User: Which surface of this Actinomycetes acylphosphatase does the nanobody cover?

Target: MQPVRLEVLVSGDVQGVGFRWWTRSQAVALGLQGSARNLADGRVAIVAVGPAEKCQQLLDSLGLSDAPGRVRSVDPTWAEVGADGDVPPGFVTG

Starting nanobody: QVQLVESGGGLVQAGGSLRLSCAASGFTLSDYSTAWFRRAPGKEREFVAAISSDGGSAFYTDSVKGRFTISRDHAKNTVSLQMNSLRPEDTAVYYCATEYKGTDDDYWGQGTRVTVSA

In silico complex, binder last:
Amino acid sequence: MQPVRLEVLVSGDVQGVGFRWWTRSQAVALGLQGSARNLADGRVAIVAVGPAEKCQQLLDSLGLSDAPGRVRSVDPTWAEVGADGDVPPGFVTG
Amino acid sequence: QVQLVESGGGLVQAGGSLRLSCAASGFTLSDYSTAWFRRAPGKEREFVAAISSDGGSAFYTDSVKGRFTISRDHAKNTVSLQMNSLRPEDTAVYYCATEYKGTDDDYWGQGTRVTVSA
């Protein structure tokens, strides 16, 4: 299966509440590579690379009540991974 | 000066328990989220557990669910990790960290070593 790249912007009360770390734990459990970063405007930017089904599972989890903080909106963008468009191994929080 | 100090590490037999503590000085720890990470020799740091700033939510990596419990003690300005049913694969240096809003800059402690023998 070909990996995909999922980019998500998450709005809400999502910084300083453990949301990036929670996102990483979900992504690692799904075998996804990528990152979660706090943006200066208060949003969290997520990049996930891996099987499309697993990326979708991560995306679905972002709106669940188990996530720390309060998610108000989730704005996904899907892309193909380039030939050498690597992310670092693993999933990082910054 | 902001400082995080971990304590409670040591040598324990498999099946045993340890309680790690993360104490903050220079700031109120319950105003921030707090997480435990660990690093085994030759590996990257891995997420273990996190607790939200208000203490209402706790999250665990799958390999520790049901065995580890993260908690806050507001009066002591600490976050603790109760580790039960320890296994040799839990051997690592354990670090606590806090999340700072608006940046990716996390503040980290120096770590406390946990060794689990067969």

Reply: It covers the target's Gln15–Gly18 loop, the following helix with Arg20, Trp21 and Trp22, and a strand carrying Arg37 and Asn38. Numbering is sequential along each chain, with no antibody scheme. All structures and outcomes here are model predictions, untested by experiment.

User: What do Ser53Arg, Phe59His and Ala97Val do together?

Reply: Ser53 grazes target Gly16, Phe59 rests on target Trp22 and Pro68, and Ala97 just reaches target Trp21. Predicted affinity is about unchanged, so the start remains the incumbent, the best design so far. His59 keeps the same partners and Val97 meets Trp21, but the binder's CDR3 loop loses hydrogen bonds to target Gln15 and Asn38, perhaps cancelling any gain.

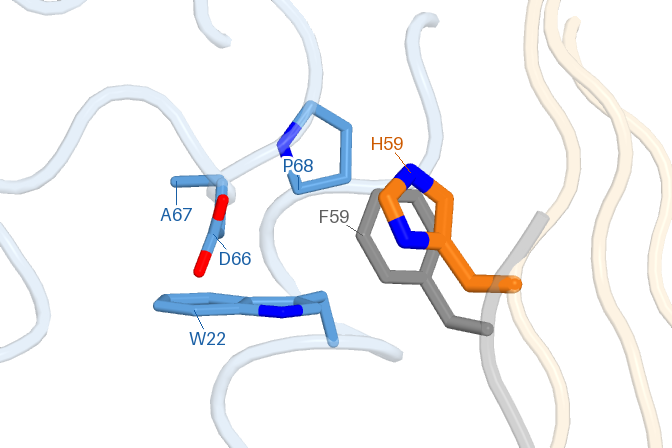
Phe59His near target Trp22 and Pro68, with the old side chain gray, the new one orange and target residues blue. Each close-up shows one of several predicted models, with close polar atoms joined by dashes; the text goes by what most predictions agree on, which may be fewer bonds.

User: And Phe59Pro, Gly102Ala and Thr103Ile?

Reply: Phe59 covers target Trp22 and Pro68, while the backbones of Gly102 and Thr103 hydrogen-bond to target Gln15 and Asn38. This design ranks lower. It has no reliable placement; proline may distort the binder's strand, but no mutation is isolated.

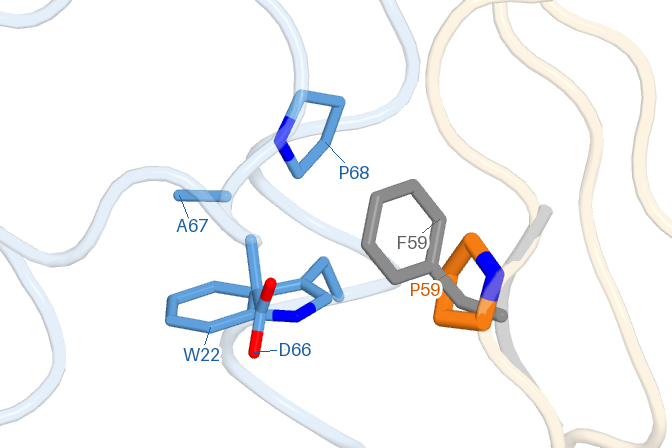
Phe59Pro laid onto the incumbent's pose, near target Trp22 and Pro68.

User: What about Ser33Ala with Thr103Val?

Reply: Ser33 touches target Val17 and hydrogen-bonds to the backbone of target Gly18; Thr103 bonds to target Asn38. The ranking hardly moves, and neither mutation is kept. Ala33 forms a backbone bond with target Gly16 while Val103 loses the Asn38 bond, possibly an even trade.

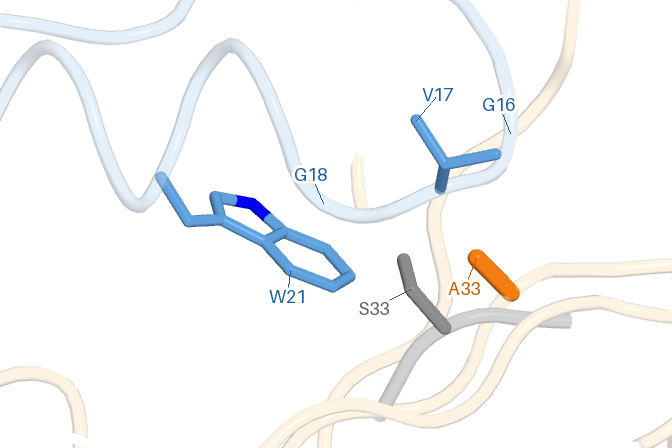
Ser33Ala beside target Gly16, Val17 and Gly18.

User: Ser33Phe alone?

Reply: Serine sits against target Val17 and Gly18. Replacing it with phenylalanine is predicted to impair binding. No dependable pose emerges, plausibly because the ring is too bulky so near the target's backbone.

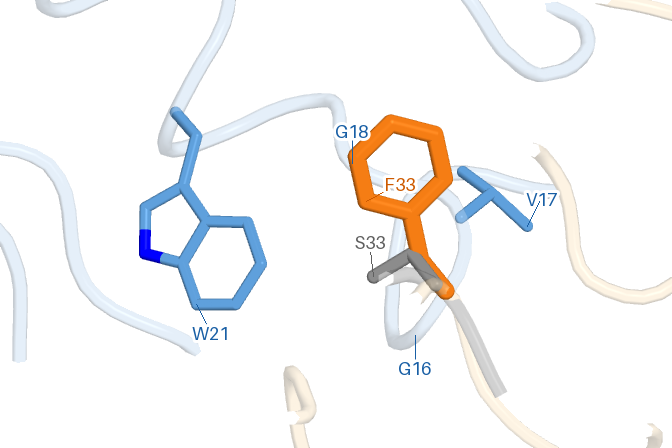
Ser33Phe beside target Val17, Gly18 and Trp21.

User: Ser33Ile with Asp106Tyr?

Reply: Ser33 bonds to target Gly18, and Asp106 forms a salt bridge with target Arg20. By the model, this design is less likely to bind. Its placement is uncertain. Crowding at binder position 33 would fit the previous result, though the mutations cannot be separated here.

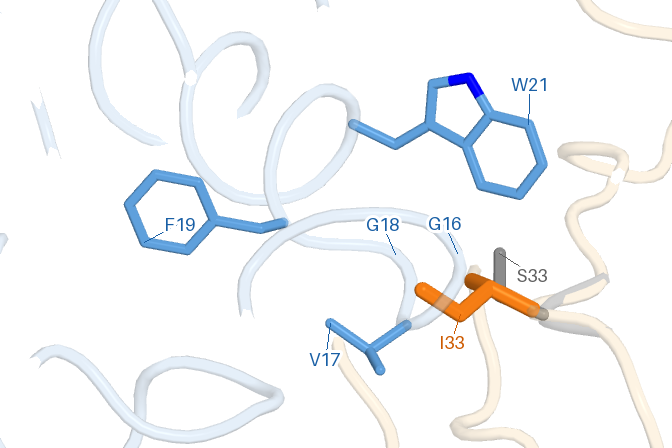
Ser33Ile overlaid on the incumbent's pose, near target Val17, Gly18 and Trp21.

User: How does Ser33Ala fare with Tyr100Arg?

Reply: Ser33 contacts target Val17 and Gly18, while Tyr100 only brushes target Asn38. The pair is predicted to improve binding and becomes the incumbent. Ala33 bonds backbone to backbone with target Gly16, Arg100's backbone bonds to Asn38, and binder Glu99 gains a bond to target Val17's backbone. A closer main-chain fit may matter more than the added charge.

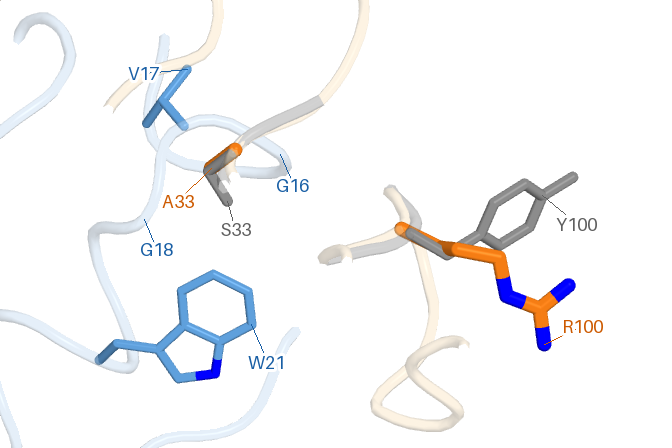
Ser33Ala and Tyr100Arg, with target Gly16, Val17 and Gly18.

User: Ala33Tyr and Ala35Ile?

Reply: Ala33 lies against target Gly16 and Val17, and Ala35 against target Trp21. Predicted affinity is lower. The nanobody shifts: Ile35 meets target Val17 and Gly18, and binder Phe59 leaves target Trp21 and Trp22. The larger side chains probably prevent the close approach.

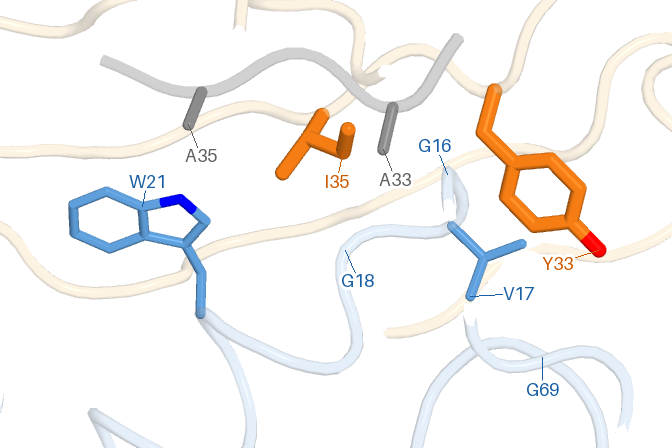
Ala33Tyr and Ala35Ile near target Val17, Gly18 and Trp21.

User: What does Lys101Asn do?

Reply: Lys101 leans on target Gln15. The mutation is expected to hurt. Asn101 hardly reaches that residue, binder Glu99 loses its bond to target Gly16, and binder Asp104 its salt bridge to target Arg20. Lysine's long chain may help seat CDR3.

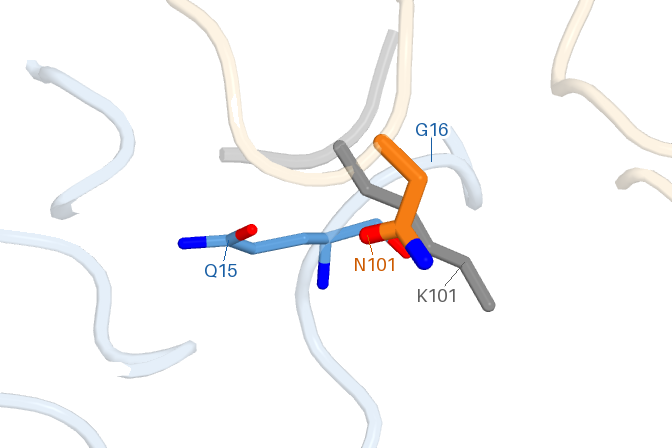
Lys101Asn beside target Gln15 and Gly16.

User: Ala33Phe, Glu99Asp and Thr103Pro?

Reply: Ala33 bonds to target Gly16, Glu99 to the target's Gly16–Gly18 backbone, Arg20 and Asn38, and Thr103 also to Asn38. The combination ranks lower. The pose moves, and the backbone bonds from binder positions 33 and 103 disappear, though Asp99 keeps the Arg20 salt bridge. Phenylalanine's bulk and proline's lack of a backbone NH are both plausible causes.

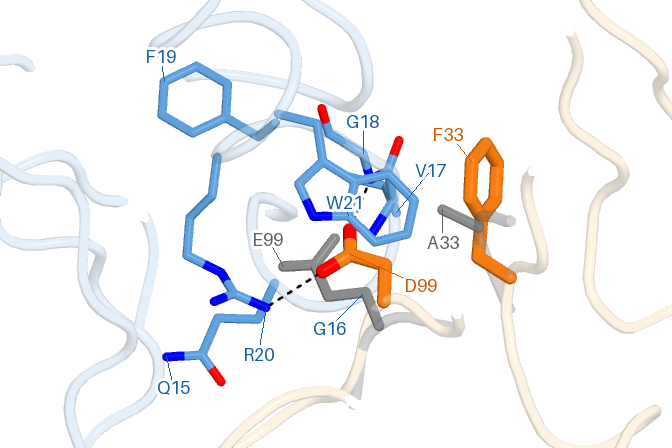
Glu99Asp and Ala33Phe with target Gln15 through Trp21.

User: Ala97Leu with Arg100Trp?

Reply: Ala97 skims target Trp21, and Arg100's backbone bonds to target Asn38. These mutations are predicted to impair binding. Both add bulk, but without a trustworthy pose the contacts offer no explanation.

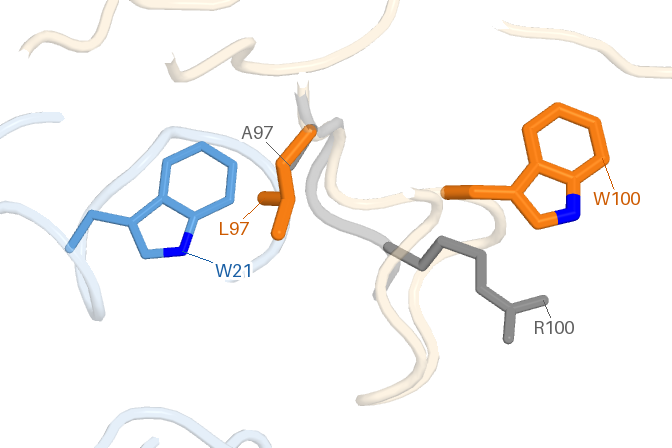
Arg100Trp and Ala97Leu superimposed on the incumbent's pose, with target Trp21.

User: What about Ser53Pro, Glu99Asp and Asp104Asn?

Reply: Ser53 grazes target Gly16, Glu99 grips the target loop and Arg20, and Asp104 forms salt bridges with target Arg20 and Arg37. Predicted affinity is higher, and all three are carried forward. Pro53 settles on target Val17, Asp99 retains the loop bonds and salt bridge, and Asn104 hydrogen-bonds to Arg20 while still touching Arg37. The new nonpolar contact may help, though the credit cannot be divided.

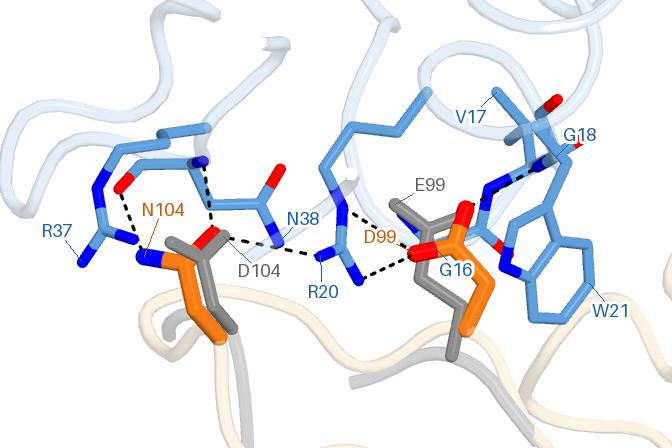
Glu99Asp and Asp104Asn with target Gly16, Arg20, Arg37 and Asn38.

User: Ala97Met and Lys101Leu?

Reply: Ala97 lies at the edge of target Trp21, and Lys101 on target Gln15. The model makes this design less likely to bind. Met97 contacts Trp21 and Leu101 contacts target Gln15 and Gly16, but binder Asp106 loses its salt bridge to target Arg20, which may outweigh the extra packing.

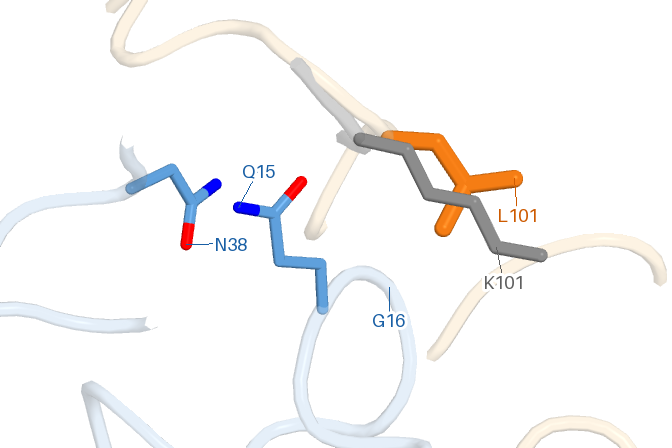
Lys101Leu near target Gln15, Gly16 and Asn38.

User: Ala33Leu with Lys101Gln?

Reply: Ala33 fits against target Gly16 and Val17, and Lys101 against target Gln15. Predicted affinity is far lower. The model cannot place the nanobody with confidence; leucine probably crowds the target loop, and losing lysine may add to the cost.

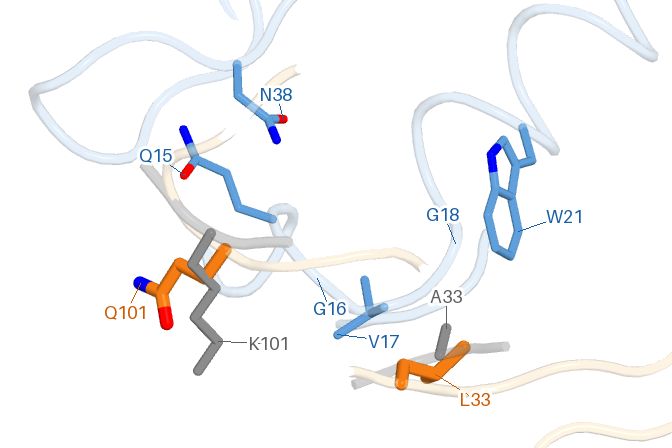
Ala33Leu and Lys101Gln with target Gln15, Gly16 and Val17.

User: How about Tyr32Lys, Asp99Asn and Arg100Tyr?

Reply: Tyr32 brushes target Gly16, Asp99 bonds to the target loop and Arg20, and Arg100 to target Asn38. The design ranks about level, so the incumbent stays. Asn99 keeps only its contact with target Trp21, and Tyr100 loses the Asn38 bond. The contacts do not explain why these losses cost so little.

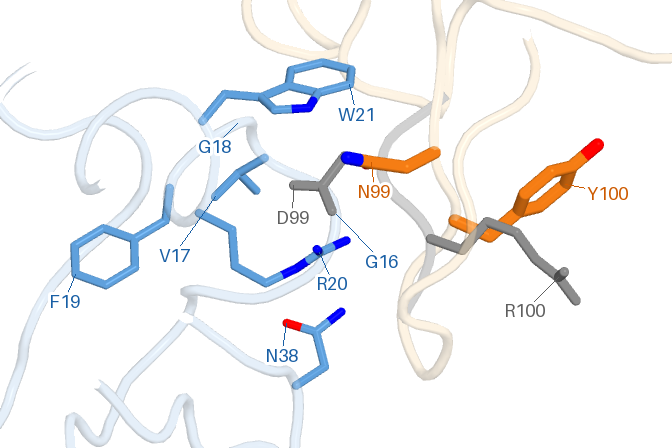
Asp99Asn and Arg100Tyr with target Gly16, Arg20, Trp21 and Asn38.

User: And Asp106Tyr by itself?

Reply: Asp106 pairs with the charge of target Arg20. The mutation is expected to help, and it joins the incumbent. Tyr106 lies against target Arg20, Trp21 and Thr93, hydrogen-bonding to the latter two. A ring with a polar tip apparently offers more here than the salt bridge, which suggests Ser33Ile was the liability in their earlier pairing, although the background differs.

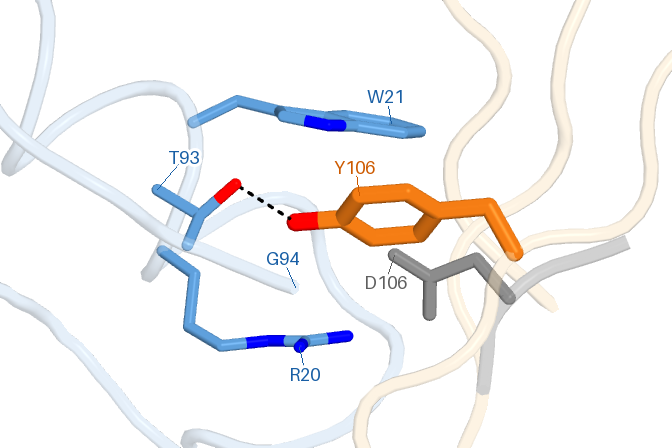
Asp106Tyr among target Arg20, Trp21, Thr93 and Gly94.

User: Ala33Phe with Thr103Val?

Reply: The backbones of Ala33 and Thr103 bond to target Gly16 and Asn38, respectively. This design ranks far lower. Val103 keeps its bond, but Phe33 loses the one to Gly16 while touching target Val17, Gly18 and Trp21. Binder Ala35 leaves Trp21 and binder Phe59 leaves target Trp22, as though the ring wedges the surfaces apart.

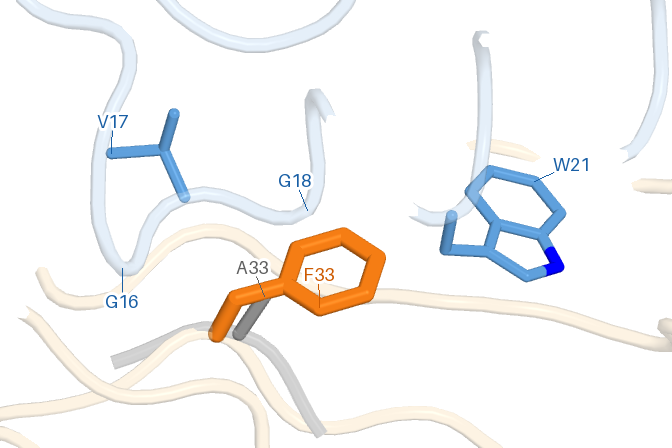
Ala33Phe beside target Val17, Gly18 and Trp21.

User: Tyr32Phe and Ala33Thr?

Reply: Tyr32 just reaches target Gly16, while Ala33 bonds to it and touches target Val17. The pair is predicted to impair binding severely. No credible pose results. Even threonine's small branch may be too much at position 33, though Tyr32Phe could contribute.

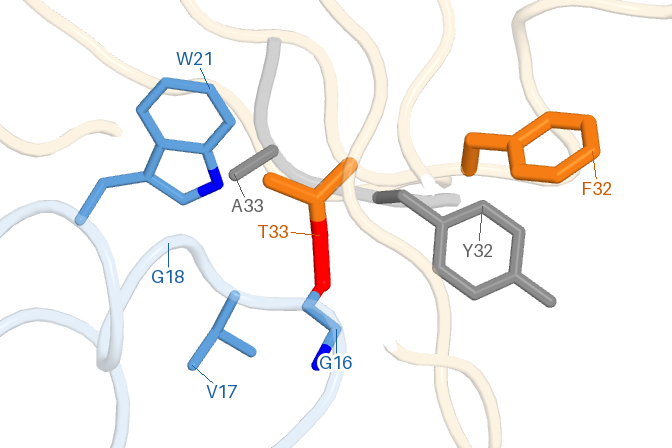
Ala33Thr and Tyr32Phe near target Gly16, Val17 and Gly18.

User: Tyr32Leu with Thr103Val?

Reply: Tyr32 makes glancing contact with target Gly16, and Thr103's backbone bonds to target Asn38. Predicted affinity is higher, making this the incumbent. Leu32 and binder Lys101 now rest on Gly16, while Val103 preserves the Asn38 bond. Snugger packing around the glycine is a plausible reason, but neither mutation is tried alone.

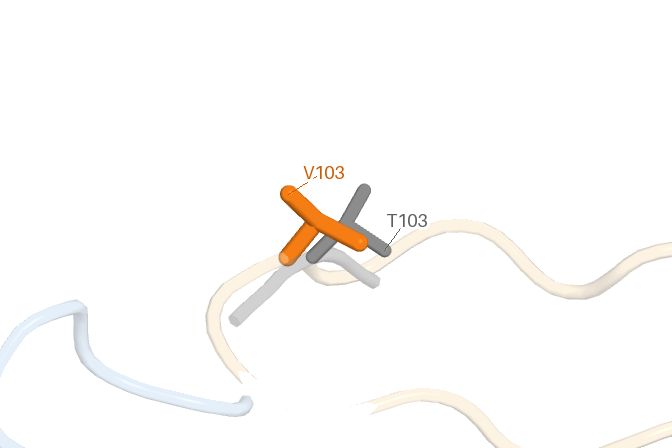
Thr103Val, with no target residue near enough to be drawn.

User: Which design is best overall?

Reply: This incumbent, which ranks far above the start and has a confidently predicted interface. It carries Tyr32Leu, Ser33Ala, Ser53Pro, Glu99Asp, Tyr100Arg, Thr103Val, Asp104Asn and Asp106Tyr.

Final nanobody: QVQLVESGGGLVQAGGSLRLSCAASGFTLSDLATAWFRRAPGKEREFVAAISPDGGSAFYTDSVKGRFTISRDHAKNTVSLQMNSLRPEDTAVYYCATDRKGVNDYYWGQGTRVTVSA

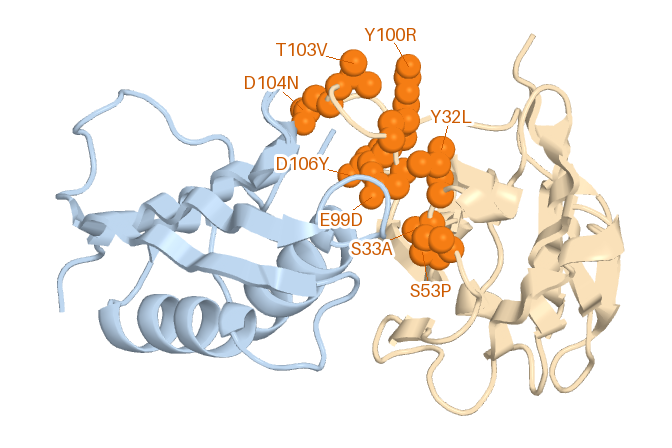
The final complex, with the target pale blue, the binder pale orange and side chains that differ from the start as orange spheres.

User: What does this target want from a binder?

Reply: The predictions favor a close fit to the target's Gln15–Gly18 loop, whose glycines leave the backbone accessible. On the binder, that means alanine at 33, with Leu32, Pro53 and Lys101 around the loop. Asp99 bonds to that backbone and target Arg20, although a design with asparagine there ranks similarly.

Around target Trp21 and Trp22, they favor a nonpolar surface from binder Ala35, Phe37, Phe47 and Phe59, plus tyrosine at 106, the only gain traced to a single mutation. Target Asn38 takes hydrogen bonds from the binder's backbone at 100 and 103 and from Asn104, a polar position that appears not to need a charge.

Above all, avoid anything larger than alanine or serine at binder position 33, since every such design ranks lower. Designs that replace Lys101 or put proline at 59 or 103 also have lower predicted affinity, though mostly alongside other mutations, and no design with a larger residue at 97 shows a gain.